Biochemist: The target is a calponin-homology domain of fimbrin, an actin-bundling protein, from Dictyostelium discoideum. Its sequence is: LPVEEILLRWFNYHLAAAGSQRRVKNFSGDIKDSECYTILLKQIAPKDAGVETSALNISNLDQRAVKVLENADKLGCKKFLKPKDIVTGFQKLNLAFVANLFNTHP

The binder is a nanobody, numbered sequentially rather than by an antibody scheme, and it starts as: EVQLVESGGGLVQPGRSLTLSCAASGFNIEYNKMGWYRQAPGKQRELVAAIYGGSTYYADSVKGRFTISRDNAKNSIYLQMNSLRPEDTALYYCARIALYGDIDDNVWGQGTQVTVSS

Where does it sit?

Structural biologist: On a patch of helices and loops that includes target residues A18 through R22, along with E35, I39, T53 and L56. Every structure and change in binding here is computed by a model, and none is measured.

Biochemist: Each trial is compared with the best design so far, the parent. What does Y to S at position 100 do?

Structural biologist: The predicted effect is positive, and S100 joins the parent. In CDR3, the tyrosine only grazes target Q21, R22 and R23, and serine makes no lasting contact. Shedding a bulky ring that contributes little may let the loop settle more easily.

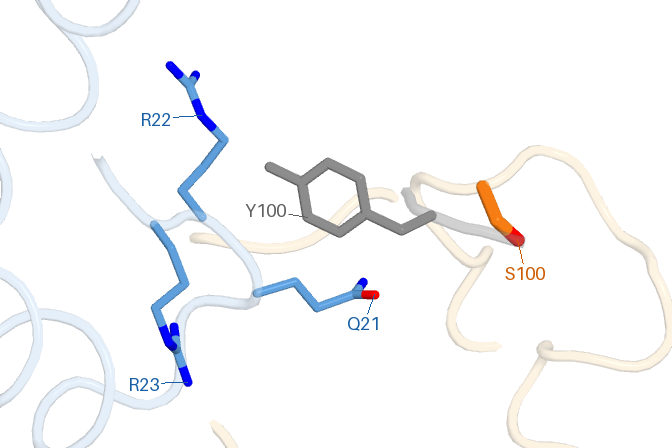
Y to S at position 100 beside target Q21, R22 and R23, with the old side chain gray, the new one orange and target residues blue. In every panel, a dashed line is a polar contact in that particular model; the description keeps to bonds found in a majority of the models.

Biochemist: And next door, L to R at position 99?

Structural biologist: That has a negative predicted effect, so leucine stays. Both side chains rest against target Q21 and R22, but arginine brings its positive charge close to that of R22, and repulsion is the likely cost.

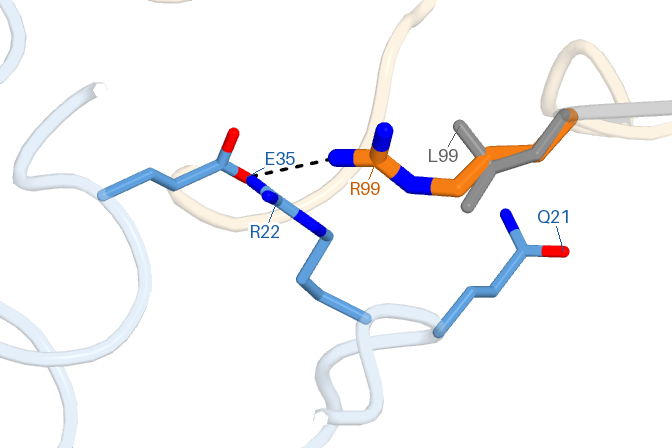
L to R at position 99, with target Q21, R22 and E35.

Biochemist: In CDR1, what about Y to T at position 31?

Structural biologist: The predicted effect is strongly negative. The tyrosine nestles against target A18, S20, I39, T53 and L56, whereas the threonine variant cannot be placed reliably. Threonine is probably too small to span that largely nonpolar patch.

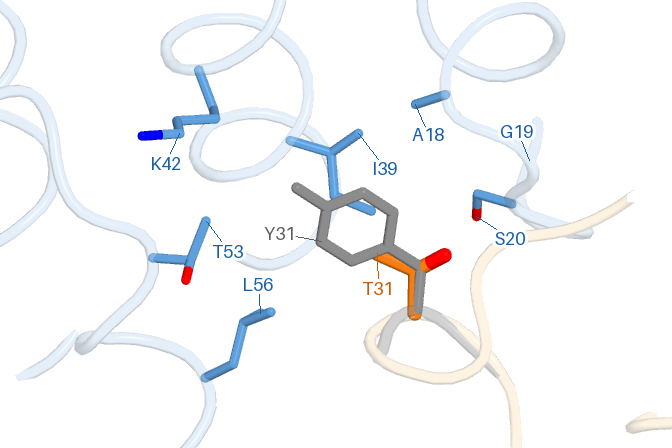
Y to T at position 31, overlaid on the parent's pose, with target residues including A18, I39, T53 and L56.

Biochemist: How does R to Q at position 96 fare?

Structural biologist: It is predicted to be about neutral, and the parent keeps arginine. This CDR3 residue lies against target Q21, which glutamine hardly reaches. Meanwhile binder N32 gains a hydrogen bond to the Q21 backbone, so loss and gain may cancel.

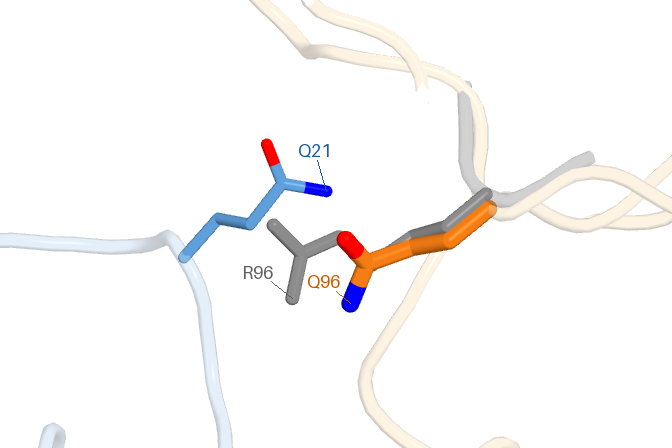
R to Q at position 96, with target Q21.

Biochemist: What happens in CDR2 with Y to K at position 52?

Structural biologist: The predicted effect is positive, so K52 is carried forward. Tyrosine's hydrogen bond to target E35 becomes a salt bridge, which apparently outweighs having the positive target R22 nearby. Binder N28 also comes to rest on target G19, and binder N32 adds a hydrogen bond to the backbone of target Q21.

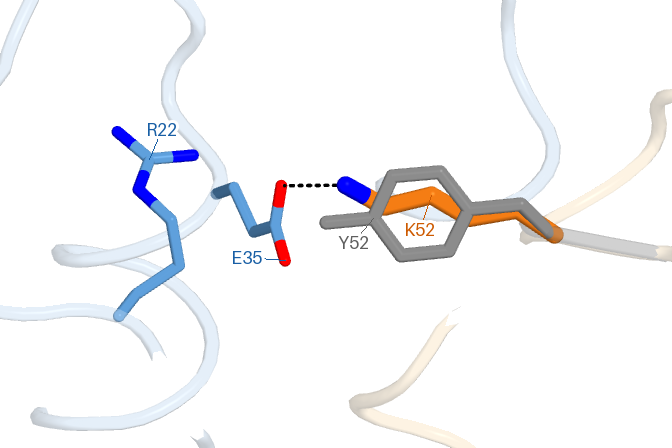
Y to K at position 52, with target R22 and E35.

Biochemist: And N to T at position 28?

Structural biologist: A large negative effect is predicted. This CDR1 asparagine sits against target G19, and their backbones share a hydrogen bond. Threonine holds no stable contact, and the binder shifts on the target. The backbone bond seems to depend on which side chain is present.

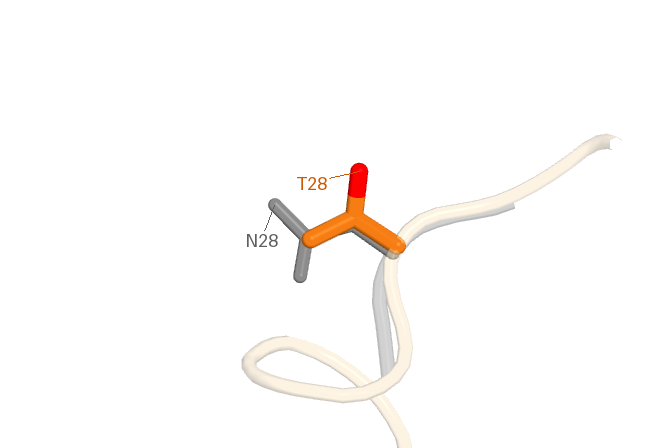
N to T at position 28, with the parent overlaid on the variant's pose and no target residue near enough to draw.

Biochemist: What about N to I at position 32?

Structural biologist: The predicted effect is sharply negative. From CDR1, asparagine hydrogen-bonds to the backbones of target G19 and Q21 and to the Q21 side chain. Isoleucine's side chain cannot form such bonds, which may be why no dependable binding arrangement emerges.

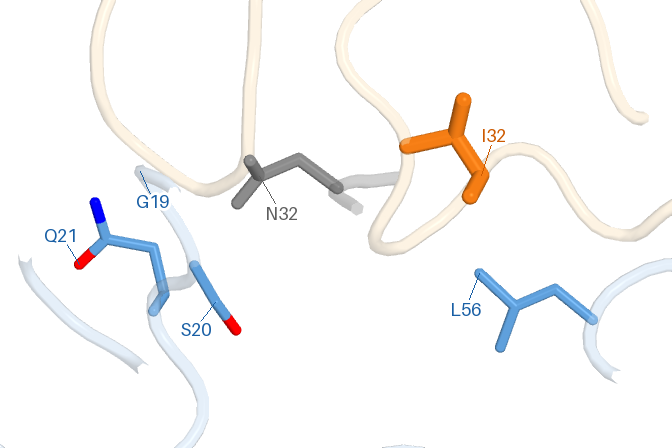
N to I at position 32, with target G19, S20, Q21 and L56.

Biochemist: Back in CDR3, how does L to P at position 99 do?

Structural biologist: It comes out strongly negative in the prediction. Proline keeps leucine's contact with target Q21 but loses R22. Binder N32 and I97 each lose a hydrogen bond to Q21, and binder N28 no longer presses on target G19. Proline's constrained backbone plausibly distorts the loop and unsettles the wider interface.

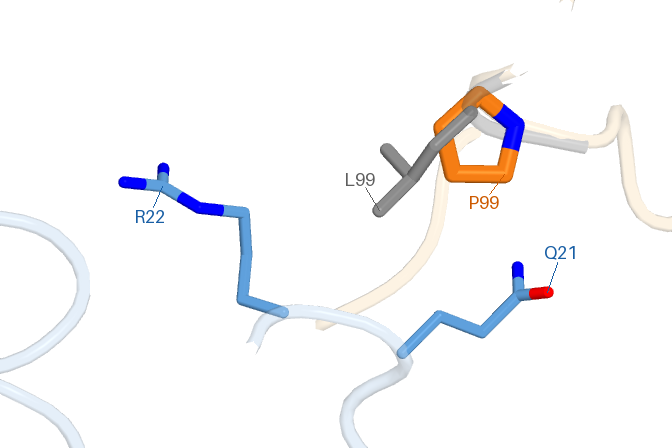
L to P at position 99, with target Q21 and R22.

Biochemist: And L to W at position 99?

Structural biologist: Again the predicted effect is large and negative. Leucine fits against target Q21 and R22, but with tryptophan the binder's placement is uncertain. The double ring may be too bulky for that space.

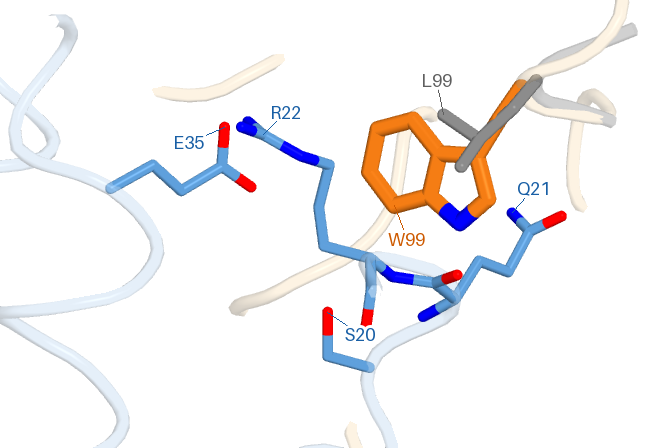
L to W at position 99, overlaid on the parent's pose, with target S20, Q21, R22 and E35.

Biochemist: What does Y to W at position 31 do?

Structural biologist: Its predicted effect is strongly negative. Tyrosine's broad contact, including target I39 and L56, gives way to a complex that cannot be modelled with confidence. Taken with threonine, this suggests the patch suits tyrosine's particular size and shape, and being aromatic is not enough.

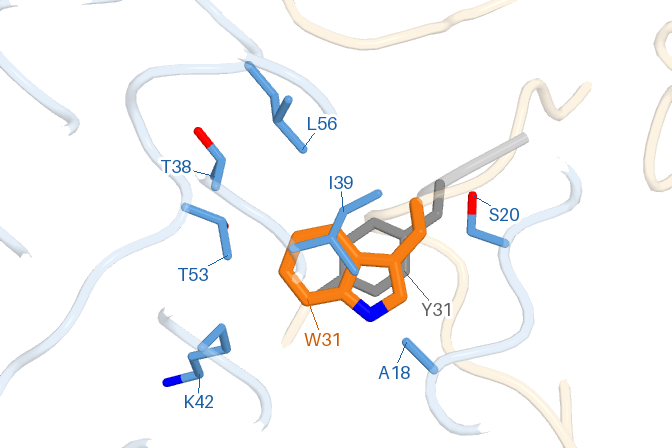
Y to W at position 31, with target residues including A18, I39, K42 and L56.

Biochemist: How about I to V at position 29?

Structural biologist: Here the predicted effect is positive, and V29 enters the parent alongside K52 and S100. Neither residue has a persistent target contact, so the contacts don't explain the gain. A smaller side chain might help CDR1 sit against the nanobody's own core.

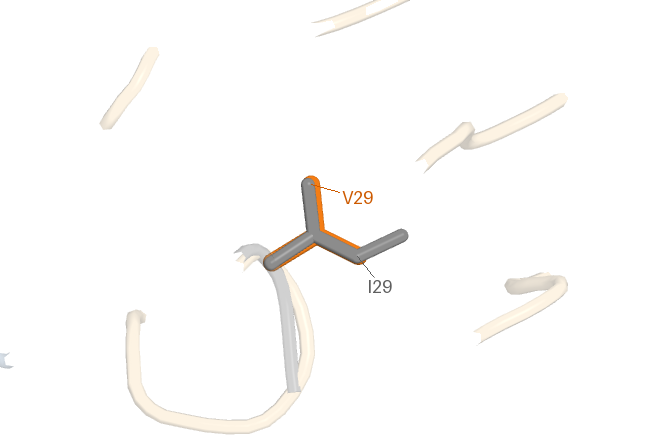
I to V at position 29, with no target residue near enough to draw.

Biochemist: And E to Q at position 30?

Structural biologist: The prediction is a large negative effect. This CDR1 glutamate hydrogen-bonds to target T53 and leans on L56. Glutamine maintains neither contact, and the binder moves. As the two are similar in size, the carboxylate probably matters, perhaps as the better hydrogen-bond acceptor.

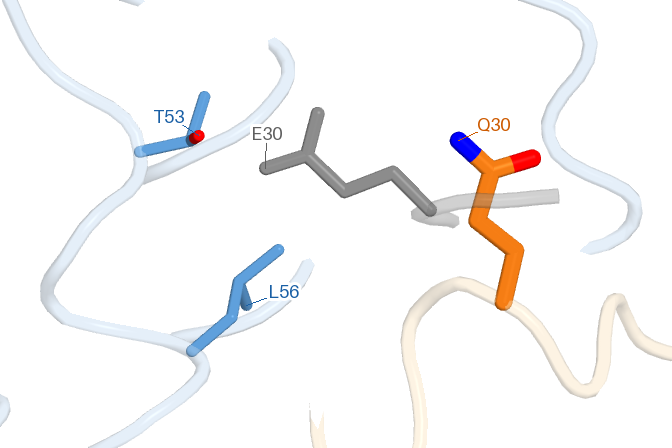
E to Q at position 30, with target T53 and L56.

Biochemist: What comes of N to L at position 28?

Structural biologist: A strongly negative predicted effect. Asparagine's hold on target G19 is replaced by a glancing touch on A18. Binder F27 also loses G19, and binder N32 loses its bond to the backbone of target Q21. New hydrogen bonds, from binder R70 to target N57 and from the binder's L99 backbone to Q21, apparently don't compensate.

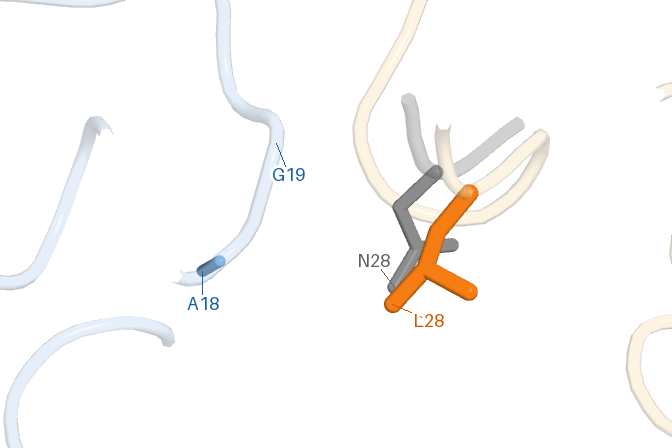
N to L at position 28, with target A18 and G19.

Biochemist: What about N to T at position 28, now that the parent carries V29?

Structural biologist: The predicted effect remains strongly negative. Both the backbone bond and the packing with target G19 disappear, and threonine merely brushes target S59.

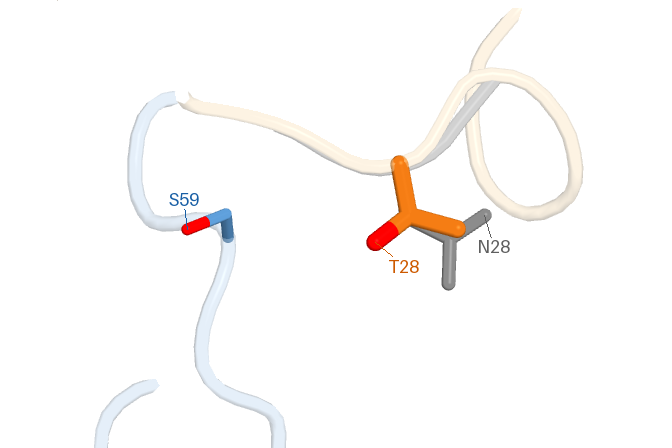
N to T at position 28, with the parent overlaid on the variant's pose and target S59 drawn.

Biochemist: And N to F at position 28?

Structural biologist: That mutation also has a large negative predicted effect. Where asparagine fits closely against target G19, phenylalanine yields no trustworthy arrangement. A large nonpolar ring seems ill suited to this stretch of target backbone.

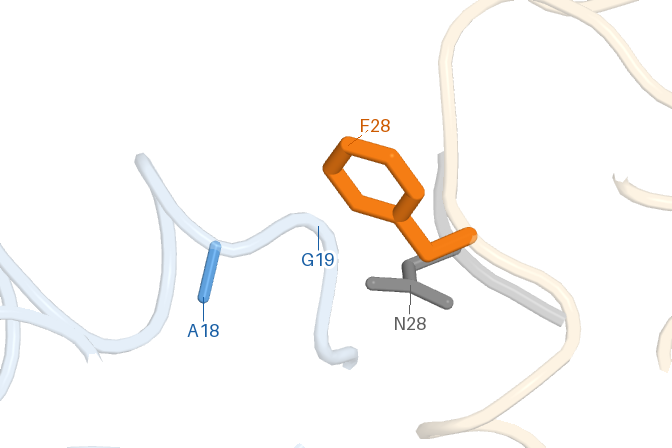
N to F at position 28, overlaid on the parent's pose, with target A18 and G19.

Biochemist: How does M to T at position 34 fare?

Structural biologist: The predicted effect is heavily negative. Methionine has no regular contact with the target, yet the variant cannot be positioned reliably, so contacts offer no explanation. This residue usually points into a nanobody's core, and may support CDR1 from beneath.

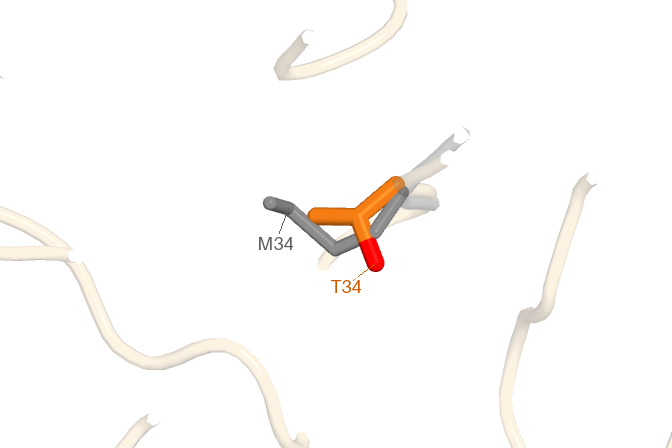
M to T at position 34, overlaid on the parent's pose, with no target residue near enough to draw.

Biochemist: And K to R at position 33?

Structural biologist: The prediction is essentially unchanged, and lysine stays. Neither side chain engages the target steadily from this CDR1 position, and the swap preserves the charge.

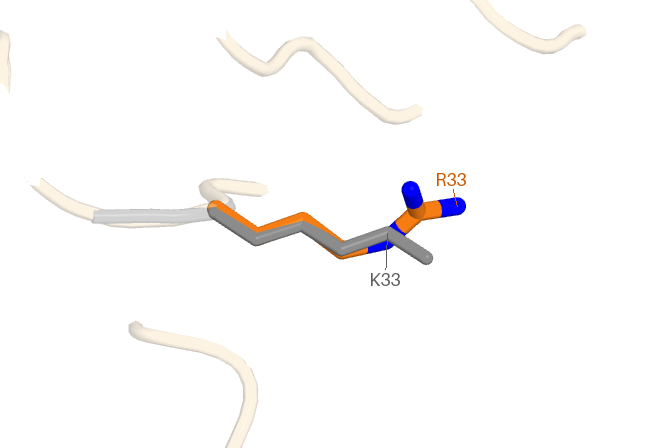
K to R at position 33, with no target residue near enough to draw.

Biochemist: What does N to Q at position 28 do?

Structural biologist: It has a strongly negative predicted effect. Glutamine only skims target A18 and G19, without asparagine's backbone bond, and binder N32 loses its bond to the backbone of target Q21. The amide is retained, so one extra methylene appears enough to spoil the fit.

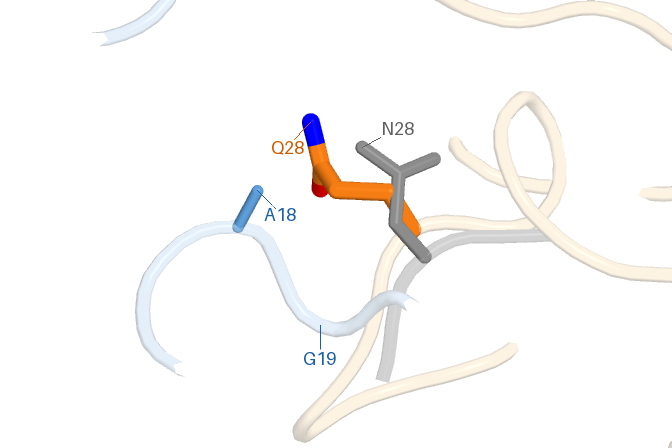
N to Q at position 28, with target A18 and G19.

Biochemist: And N to D at position 28?

Structural biologist: The effect is predicted to be large and negative. Aspartate gives up target G19 for a faint contact with A18, and binder N32 again loses its bond to the target Q21 backbone. Since aspartate is nearly asparagine's shape, the position seems to need both that size and a neutral amide.

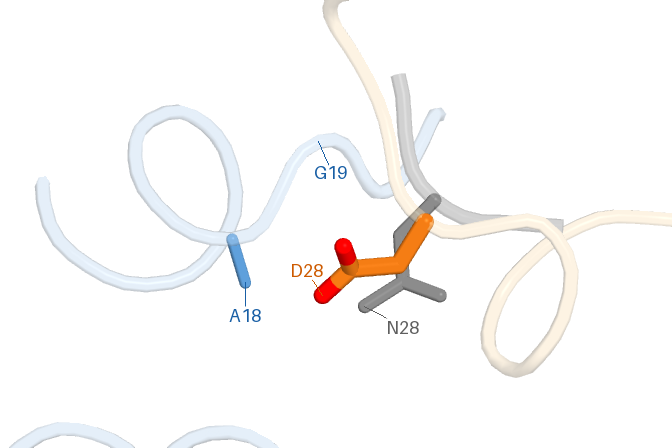
N to D at position 28, with target A18 and G19.

Biochemist: Which design is best overall?

Structural biologist: The one combining Y to S at position 100, Y to K at position 52 and I to V at position 29. Its predicted binding is far better than the start's, and its interface is modelled with confidence. Its sequence is: EVQLVESGGGLVQPGRSLTLSCAASGFNVEYNKMGWYRQAPGKQRELVAAIKGGSTYYADSVKGRFTISRDNAKNSIYLQMNSLRPEDTALYYCARIALSGDIDDNVWGQGTQVTVSS

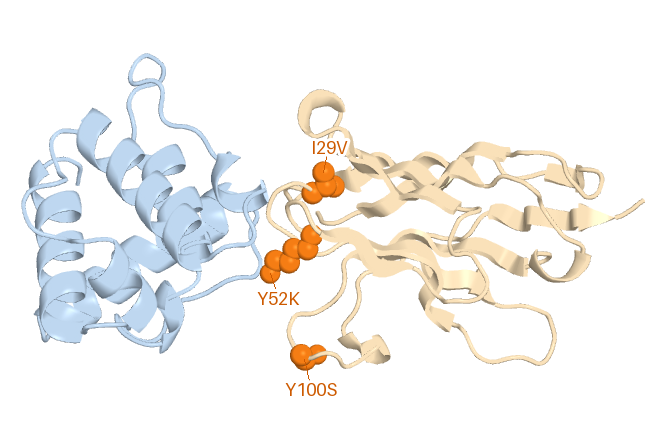
The whole final complex, with the target pale blue, the binder pale orange and side chains that differ from the start as orange spheres.

Biochemist: So what does this target want from a binder?

Structural biologist: The predictions favor a closely fitted CDR1. Asparagines at binder positions 28 and 32 hold the target loop from G19 to Q21, with binder F27 resting on G19. Glutamate at 30 bonds to target T53, and tyrosine at 31 covers the patch around target I39 and L56.

In CDR2, they favor lysine at 52 opposite target E35, while binder G54 pairs backbones with target L56. In CDR3, R96 and I97 engage target Q21, position 99 suits a medium-sized nonpolar leucine, and a small serine does better than tyrosine at 100. Away from direct contact, valine at 29 and methionine at 34 are preferred.

They disfavor arginine, proline or tryptophan at 99, a much smaller or larger residue at 31, loss of the hydrogen-bonding side chain at 32, and even conservative mutations at 28 and 30.